# Nanobody variants against a DUF4160 domain protein

A phenylalanine on a β-strand, with a histidine and an isoleucine close by, marked the binding site on the target, a DUF4160 domain-containing protein from unclassified Acidobacteriota. The binder was a nanobody (VHH) of 119 residues. All structures and binding effects here were computed, and none was measured.

Target sequence: MPTFVRRGGFEIRIYTLDHPPPHVHVFKAGAILKVDLSTCLVTEIAGDISDRNVRRAERLVAAHAEGLRQEWETLHGQE

Starting binder: QVQLVESGGGLVQAGGSLRLSCAASGITDSIVFMGWYRQAPGKERELVAGIMLRDGSGYYADSVKGRFTISRDNAKNTVYLQMNSLKPEDTAVYYCAAYEDGGGLISYWGQGTQVTVSS

This is the structural model for those sequences.
């Protein structure tokens, strides 16, 4: 699964086999976060991550939101 | 249910090597990550090394790059951490971890294995 954005130790990925609602996975220092693309908020976390880095992940997704939503539509073809 | 059992910890002199093993049971196709964390007394638990199982990509903490190697056997039920050139600051309890993504993210943790590096 290709990394869509790689910045500051954060990696944003979109999986081709995911289902709605539109979301991305953000990886940071071994933690995985699901981030909803409509709100750009973290909805789920696996692993250990600080609150500060959760907010940083949300800001990074928001900064790239238009491109991420377009890539979601390209990969999943529906919306 | 995923269960993780660590082995291979112990006491070793600085400069030495240890190999940790994490045997997993109950693994499903929804497991997306396996890796090793460590926690020294009075410190937060930190990731040491991990493998993203869907694409095989690996991660290493900067403090262990070039000294530690994570690997997974072909049966995909066991991950290993080869720890070389050990230092006293590597002394910690090492925990195996796995993340499941089956509609929600879930973390599973082993009980931990003590690694002590003497000077």
């Amino acid at each position: 699964m290709p990394t869509f954005v790689r910045r500051g130790g954060f990696e944003i990925r979109i999986y081709t086999l995911d289902h709605p609602p539109p979301h991305v996975h953000v990886f940071k220092a071994g933690a995985i976060l699901k981030v909803d693309l409509s709100t750009c908020l973290v909805t789920e976390i696996a692993g250990d991550i600080s609150d500060r880095n959760v907010r940083r992940a949300e800001r990074l997704v928001a900064a790239h939101a238009e491109g991420l939503r377009q890539e979601w539509e390209t990969l999943h073809g529906q919306e | 249910q995923v269960q993780l059992v660590e082995s291979g910890g112990g006491l070793v002199q600085a400069g030495g090597s240890l190999r940790l093993s994490c045997a997993a049971s109950g693994i499903t196709d929804s497991i997306v990550f396996m890796g090793w964390y460590r926690q020294a007394p009075g410190k937060e638990r930190e990731l040491v090394a991990g493998i993203m199982l869907r694409d095989g990509s690996g991660y290493y903490a900067d403090s262990v790059k070039g000294r530690f190697t994570i690997s997974r056997d072909n049966a995909k039920n066991t991950v290993y951490l080869q720890m070389n050139s050990l230092k006293p600051e590597d002394t910690a309890v090492y925990y195996c971890a796995a993340y499941e993504d089956g509609g929600g993210l879930i973390s599973y943790w082993g009980q931990g294995t003590q690694v002590t590096v003497s000077s």

Numbering runs sequentially along each chain, without an antibody scheme. Changes always refer to the binder, and each variant was compared with its parent, the best design up to that point.

Variant 1. The binder was changed by F33G+R54H+Y99E+D101Q. F33 had grazed target G30 and I32, and R54 target Y15. In CDR3, Y99 had hydrogen-bonded to the target's G30 backbone and packed against G30, I32, A46 and G47, while D101 formed a salt bridge with target K34. What followed was a large predicted impairment. No reliable pose emerged, plausibly because two rings and a salt bridge were removed together.

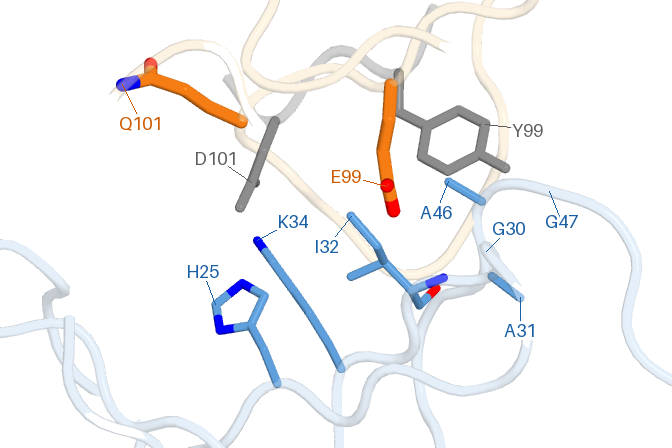
Y99E and D101Q on the parent's pose near target G30, I32 and K34, with old side chains gray, new ones orange and target residues blue. In every panel, a dashed line is a polar contact in that particular model; the text counts only contacts that most of the models share.

Variant 2. S30Y+M52F changed a CDR1 serine with no steady contact and a CDR2 methionine lying against target F27 and I32. Applied to the parent, the pair favored predicted binding. Y30 reached target L17, and F52 packed against target R13 and F27. Neighboring contacts shifted, and S107 lost its hydrogen bond to the target's G47 backbone. Either ring may have helped by covering more nonpolar surface. This became the parent.

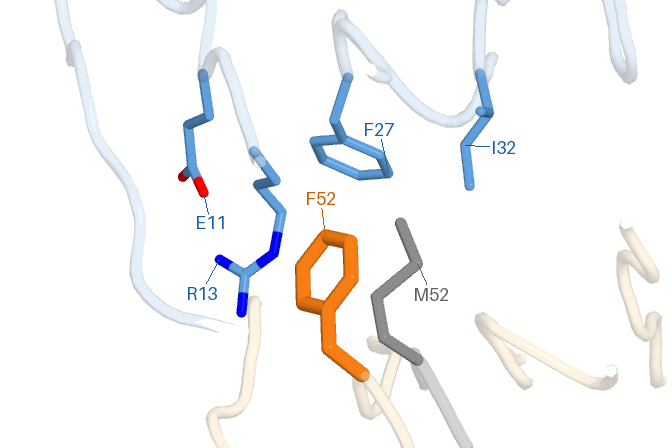
M52F beside target R13, F27 and I32.

Variant 3. Y99R+G104N replaced the tyrosine resting on target I32, A46 and G47, and a glycine that brushed target K34 and E44. The computed result was a large setback. The complex could not be placed with confidence; arginine probably suited that nonpolar patch poorly.

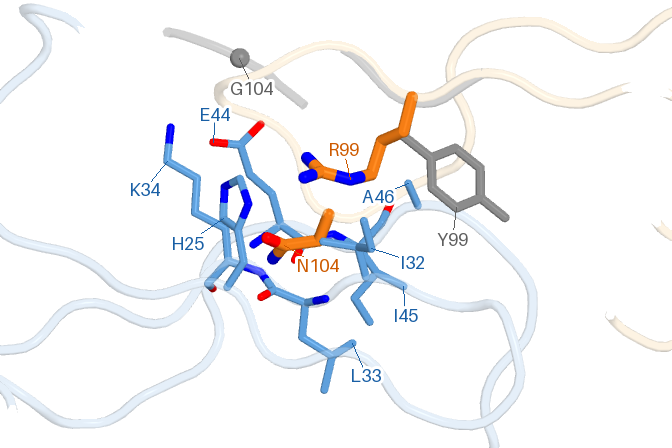
Y99R and G104N on the parent's pose near target I32, K34 and E44.

Variant 4. Y30E+Y99D put acids in place of the rings on target L17 and I32. Predicted binding suffered badly. The pose was uncertain, consistent with the cost of stripping water from carboxylates to set them against hydrocarbon.

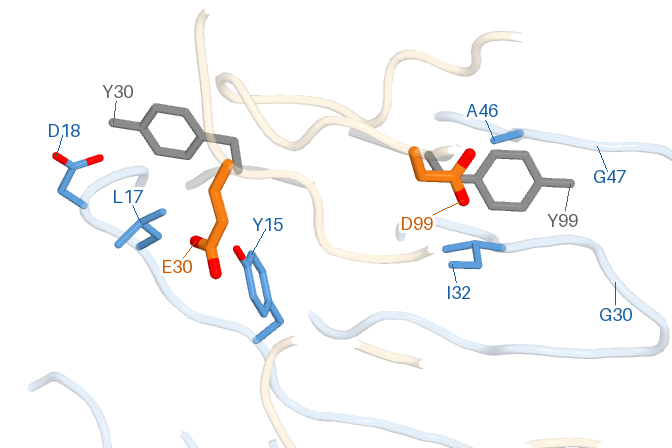
Y99D and Y30E on the parent's pose near target L17, G30 and I32.

Variant 5. The binder was changed by Y59F+D101L. Y59 had rested on target F27, while D101 hydrogen-bonded to target H25 and paired with target K34. A large predicted impairment followed, with no dependable pose. Leucine could supply neither of the aspartate's polar bonds, making it the likelier cause.

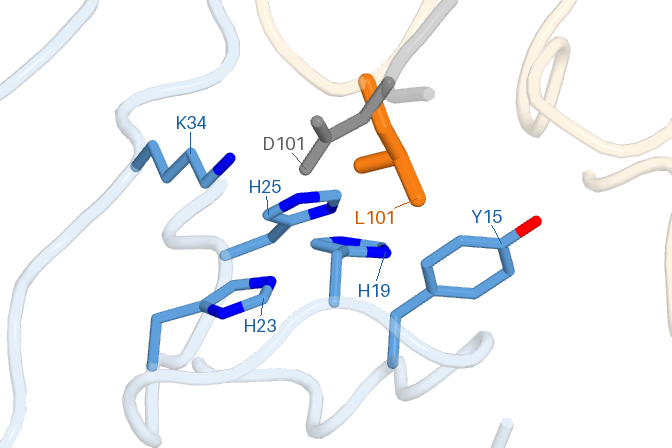
D101L on the parent's pose near target H23, H25 and K34.

Variant 6. R54A+Y59N shortened two CDR2 residues, an arginine lying against target Y15 and L17 and the tyrosine on target F27. Together they strongly favored predicted binding. A54 only grazed target M1, while N59 kept the F27 contact and added a hydrogen bond to target E11. That bond may have helped, as may removing a positive charge from the region of target R13, but the changes were not tested separately. Both were carried forward.

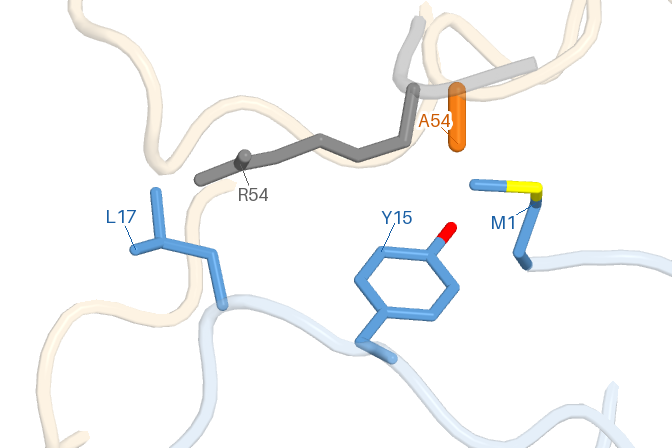
R54A beside target M1, Y15 and L17.

Variant 7. Y30Q+D55T altered the ring on target L17 and the CDR2 aspartate that formed a salt bridge with target R13. The prediction was a large setback. Q30 found no steady partner, T55 scarcely reached R13, and binder V32 left target H25. Small gains in CDR3 apparently could not offset the lost packing and charge pair.

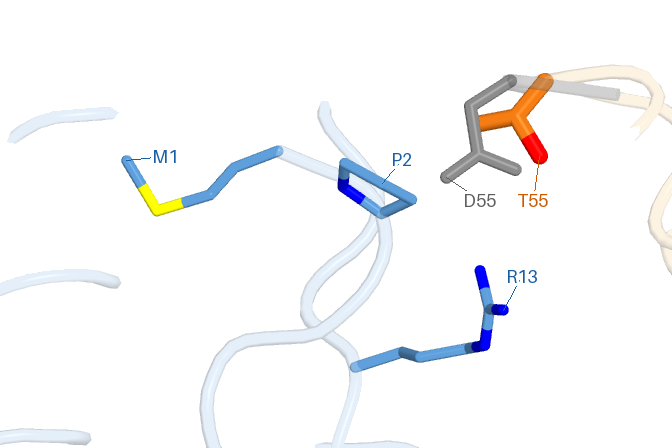
D55T beside target P2 and R13.

Variant 8. D29P+Y30R+Y99D+G103S replaced the tyrosines on target L17 and I32, along with D29, which skimmed L17, and G103, which skimmed target H19, K34 and E44. Modelled binding suffered severely. No credible pose remained, perhaps again because charges took the place of packing rings.

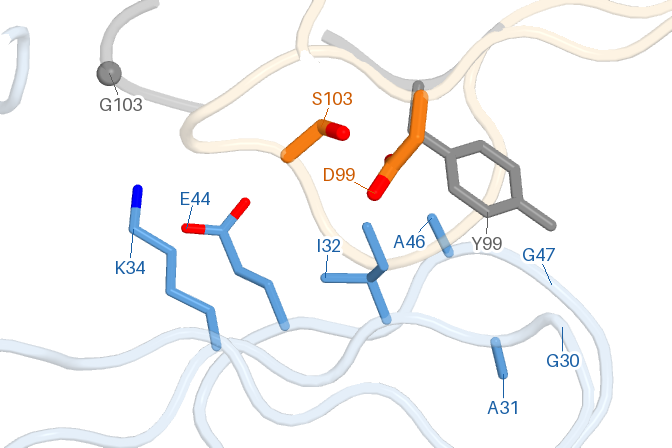
Y99D and G103S on the parent's pose near target I32, K34 and E44.

Variant 9. The binder was changed by D55N+G103L, at the partner of target R13 and the glycine near target K34. What followed for predicted binding was a large impairment. N55 merely brushed target M1, L103 made no lasting contact, and packing on target H25 and K34 thinned. Since asparagine nearly matches aspartate in shape, the charge probably mattered, though L103 may also have disturbed CDR3.

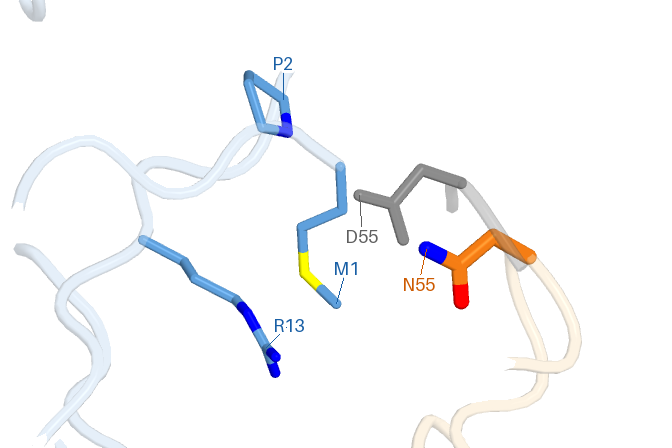
D55N beside target M1 and R13.

Variant 10. In V32R+G104D+L105A+S107F, the valine had packed against target Y15 and H25, and the leucine against target I32, E44, I45 and A46. G104 had lightly touched target K34 and E44, and S107 target A46. The set strongly disfavored predicted binding. R32 gained a salt bridge with target D18 and F107 packed on A46, but D104 sat near the like charge of E44. A105 kept only E44 and its backbone hydrogen bond, and the bonds from binder N59 and Y99 disappeared. Repulsion and lost packing likely outweighed the gains.

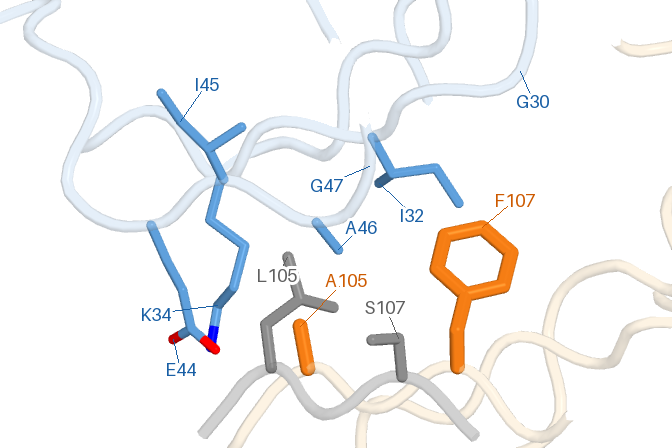
L105A and S107F beside target I32, E44 and A46.

Variant 11. F33L+D101Q changed a CDR1 ring lying on target F27 and I32, and the aspartate that engaged target H25 and K34 while sitting near target D18. The computed outcome was a large setback, without a trustworthy pose. Any relief from D18 repulsion seemingly failed to repay the lost salt bridge or ring.

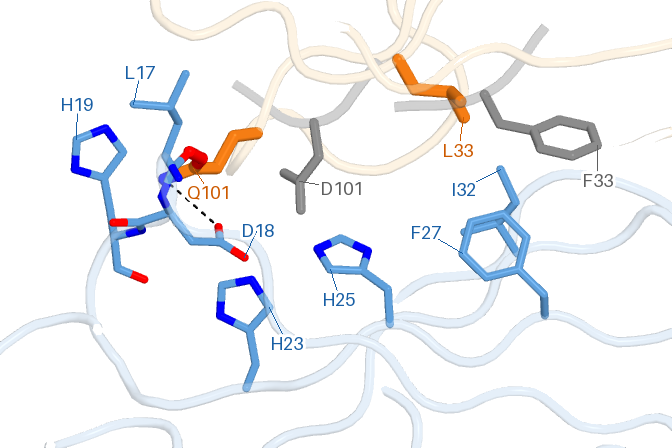
D101Q and F33L near target D18, H25, F27 and I32.

Variant 12. F52V+D55I+D101S+S107D replaced the ring on target R13 and F27, the aspartates paired with target R13 and K34, and a serine grazing target A46. Predicted binding suffered heavily. The pose was unresolved, and removing both charge pairs offered a plausible explanation.

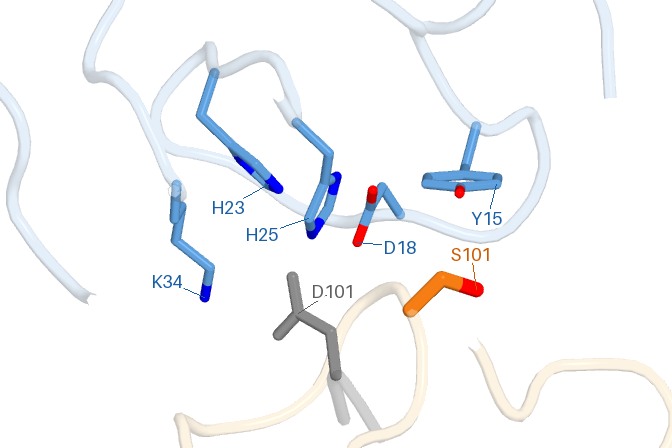
D101S near target H23, H25 and K34.

Variant 13. The binder was changed by D101E+L105R, at the partner of target H25 and K34 and the leucine spanning target I32 and E44 through A46. A large predicted impairment followed, with no confident placement. Glutamate kept the charge, so either its extra length or the arginine on a nonpolar patch may have been responsible.

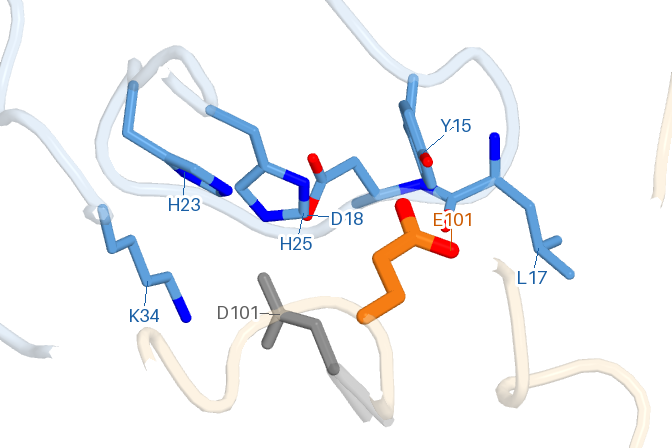
D101E on the parent's pose near target D18, H25 and K34.

Variant 14. Y99H+G102A altered the tyrosine touching target G30, I32 and A46, and a glycine skimming target H19. The pair disfavored predicted binding. A102 still skimmed H19, but H99 retained only I32, and binder F33 lost its contact with that residue. The smaller, more polar ring probably covered the patch less well.

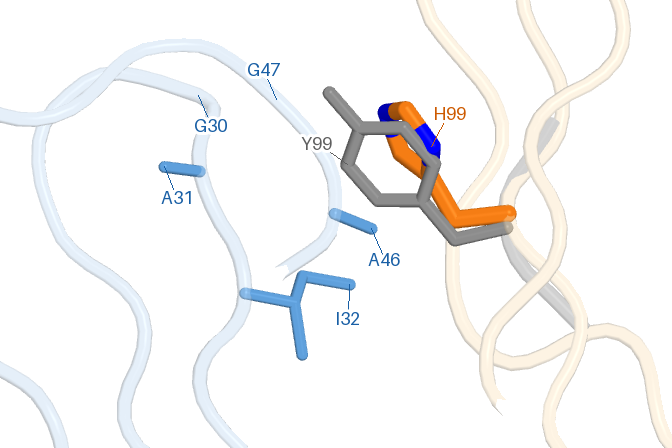
Y99H beside target G30, I32 and A46.

Variant 15. V32Y+N59Y enlarged the valine on target Y15 and H25 and restored tyrosine where asparagine had touched target F27 and hydrogen-bonded to target E11. The modelled result was a large setback. No firm pose was found. Y32 may have been too bulky, and the reversal may have undone part of the gain in variant 6.

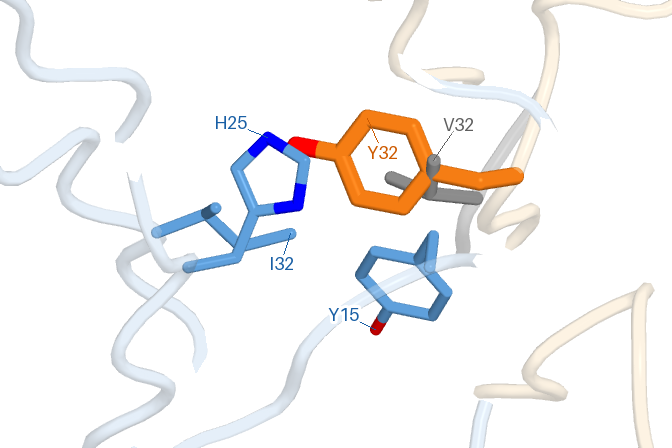
V32Y near target Y15, H25 and I32.

Variant 16. Y30K+Y99F+G103S+L105P changed the tyrosines on target L17 and I32, the glycine near target K34, and the leucine whose backbone hydrogen-bonded to target E44. Predicted binding suffered greatly. The pose was unreliable. Proline lacks a backbone NH and could have broken that pairing, though the other changes clouded the cause.

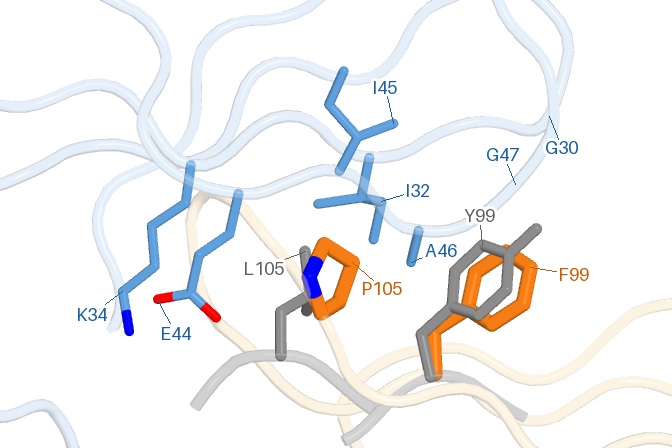
L105P and Y99F on the parent's pose near target I32, E44 and A46.

Variant 17. The binder was changed by V32L+S57R+Y99F+G104T. V32 had packed against target Y15 and H25, and Y99 against target I32 and A46 while hydrogen-bonding to the G30 backbone. S57 had grazed target R13, and G104 target K34 and E44. What followed was a predicted enhancement. L32 extended to target I32, and R57 formed a salt bridge with target E11 despite the nearby positive charges of target R6 and R13. F99 kept its packing without the hydrogen bond, T104 stayed peripheral, and G103 gained a backbone bond to target K34. Binder N59 released E11 and F33 left I32, so R57 and L32 apparently took over those roles. All four changes entered the parent.

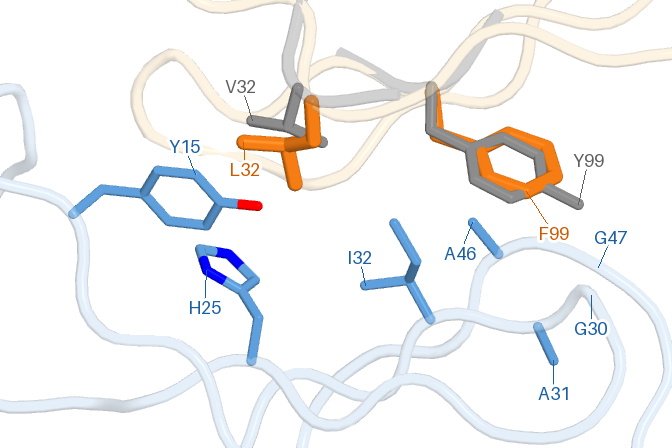
Y99F and V32L beside target Y15, H25, I32 and A46.

Variant 18. D101L+G102Y replaced the aspartate bonded to target H25 and K34 and the glycine near target H19. These strongly disfavored predicted binding. No convincing pose survived, as with every replacement of D101, which suggested that its polar bonds anchored CDR3.

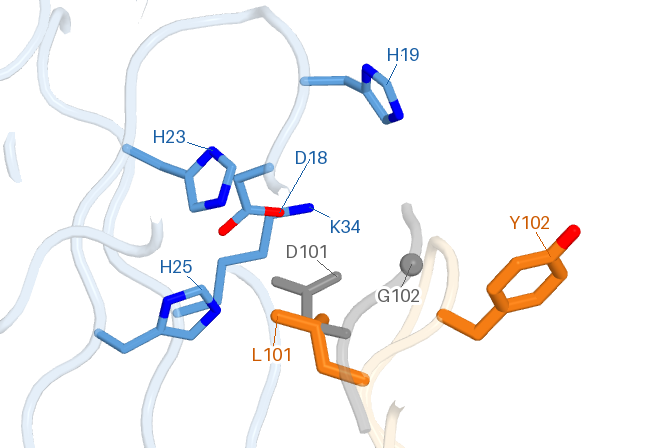
D101L and G102Y near target H19, H25 and K34.

The best design was variant 17, carrying S30Y+V32L+M52F+R54A+S57R+Y59N+Y99F+G104T. Its modelled interface was confident, and its predicted binding was far better than that of the start.

Final binder: QVQLVESGGGLVQAGGSLRLSCAASGITDYILFMGWYRQAPGKERELVAGIFLADGRGNYADSVKGRFTISRDNAKNTVYLQMNSLKPEDTAVYYCAAFEDGGTLISYWGQGTQVTVSS

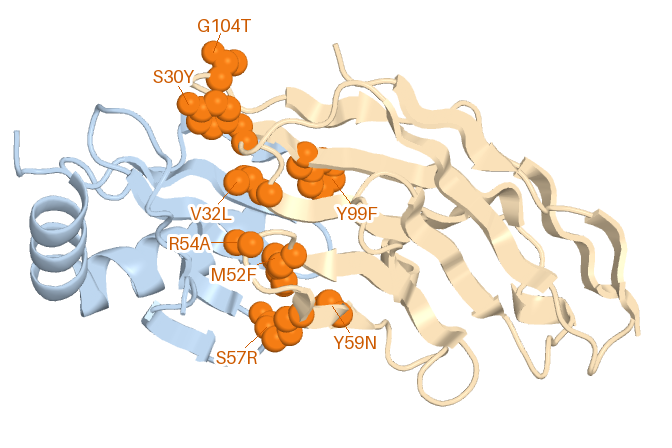
The final complex, with the target pale blue, the binder pale orange and side chains that differ from the start as orange spheres.

No change was tested alone, so preferences at single positions remained inferences. The predictions favored nonpolar cover over target F27, I32, Y15, L17 and A46, supplied by aromatic rings at binder positions 30, 33, 52 and 99 and leucines at 32 and 105. The hydroxyl at 99 appeared dispensable. Binder L105 and G103 also made backbone hydrogen bonds with target E44 and K34.

Around that core, the predictions favored matched polar partners: binder D101 for target H25 and K34, D55 for target R13, and R57 or N59 for target E11, with a small residue at binder 54. The unchanged framework added R45 against target D48, and Y37 and L47 against the target's G30 loop. Variants fared poorly in the predictions when they replaced D55 or D101, put charges at binder 30, 99 or 105, placed arginine or tyrosine at 32, or set an acid beside target E44.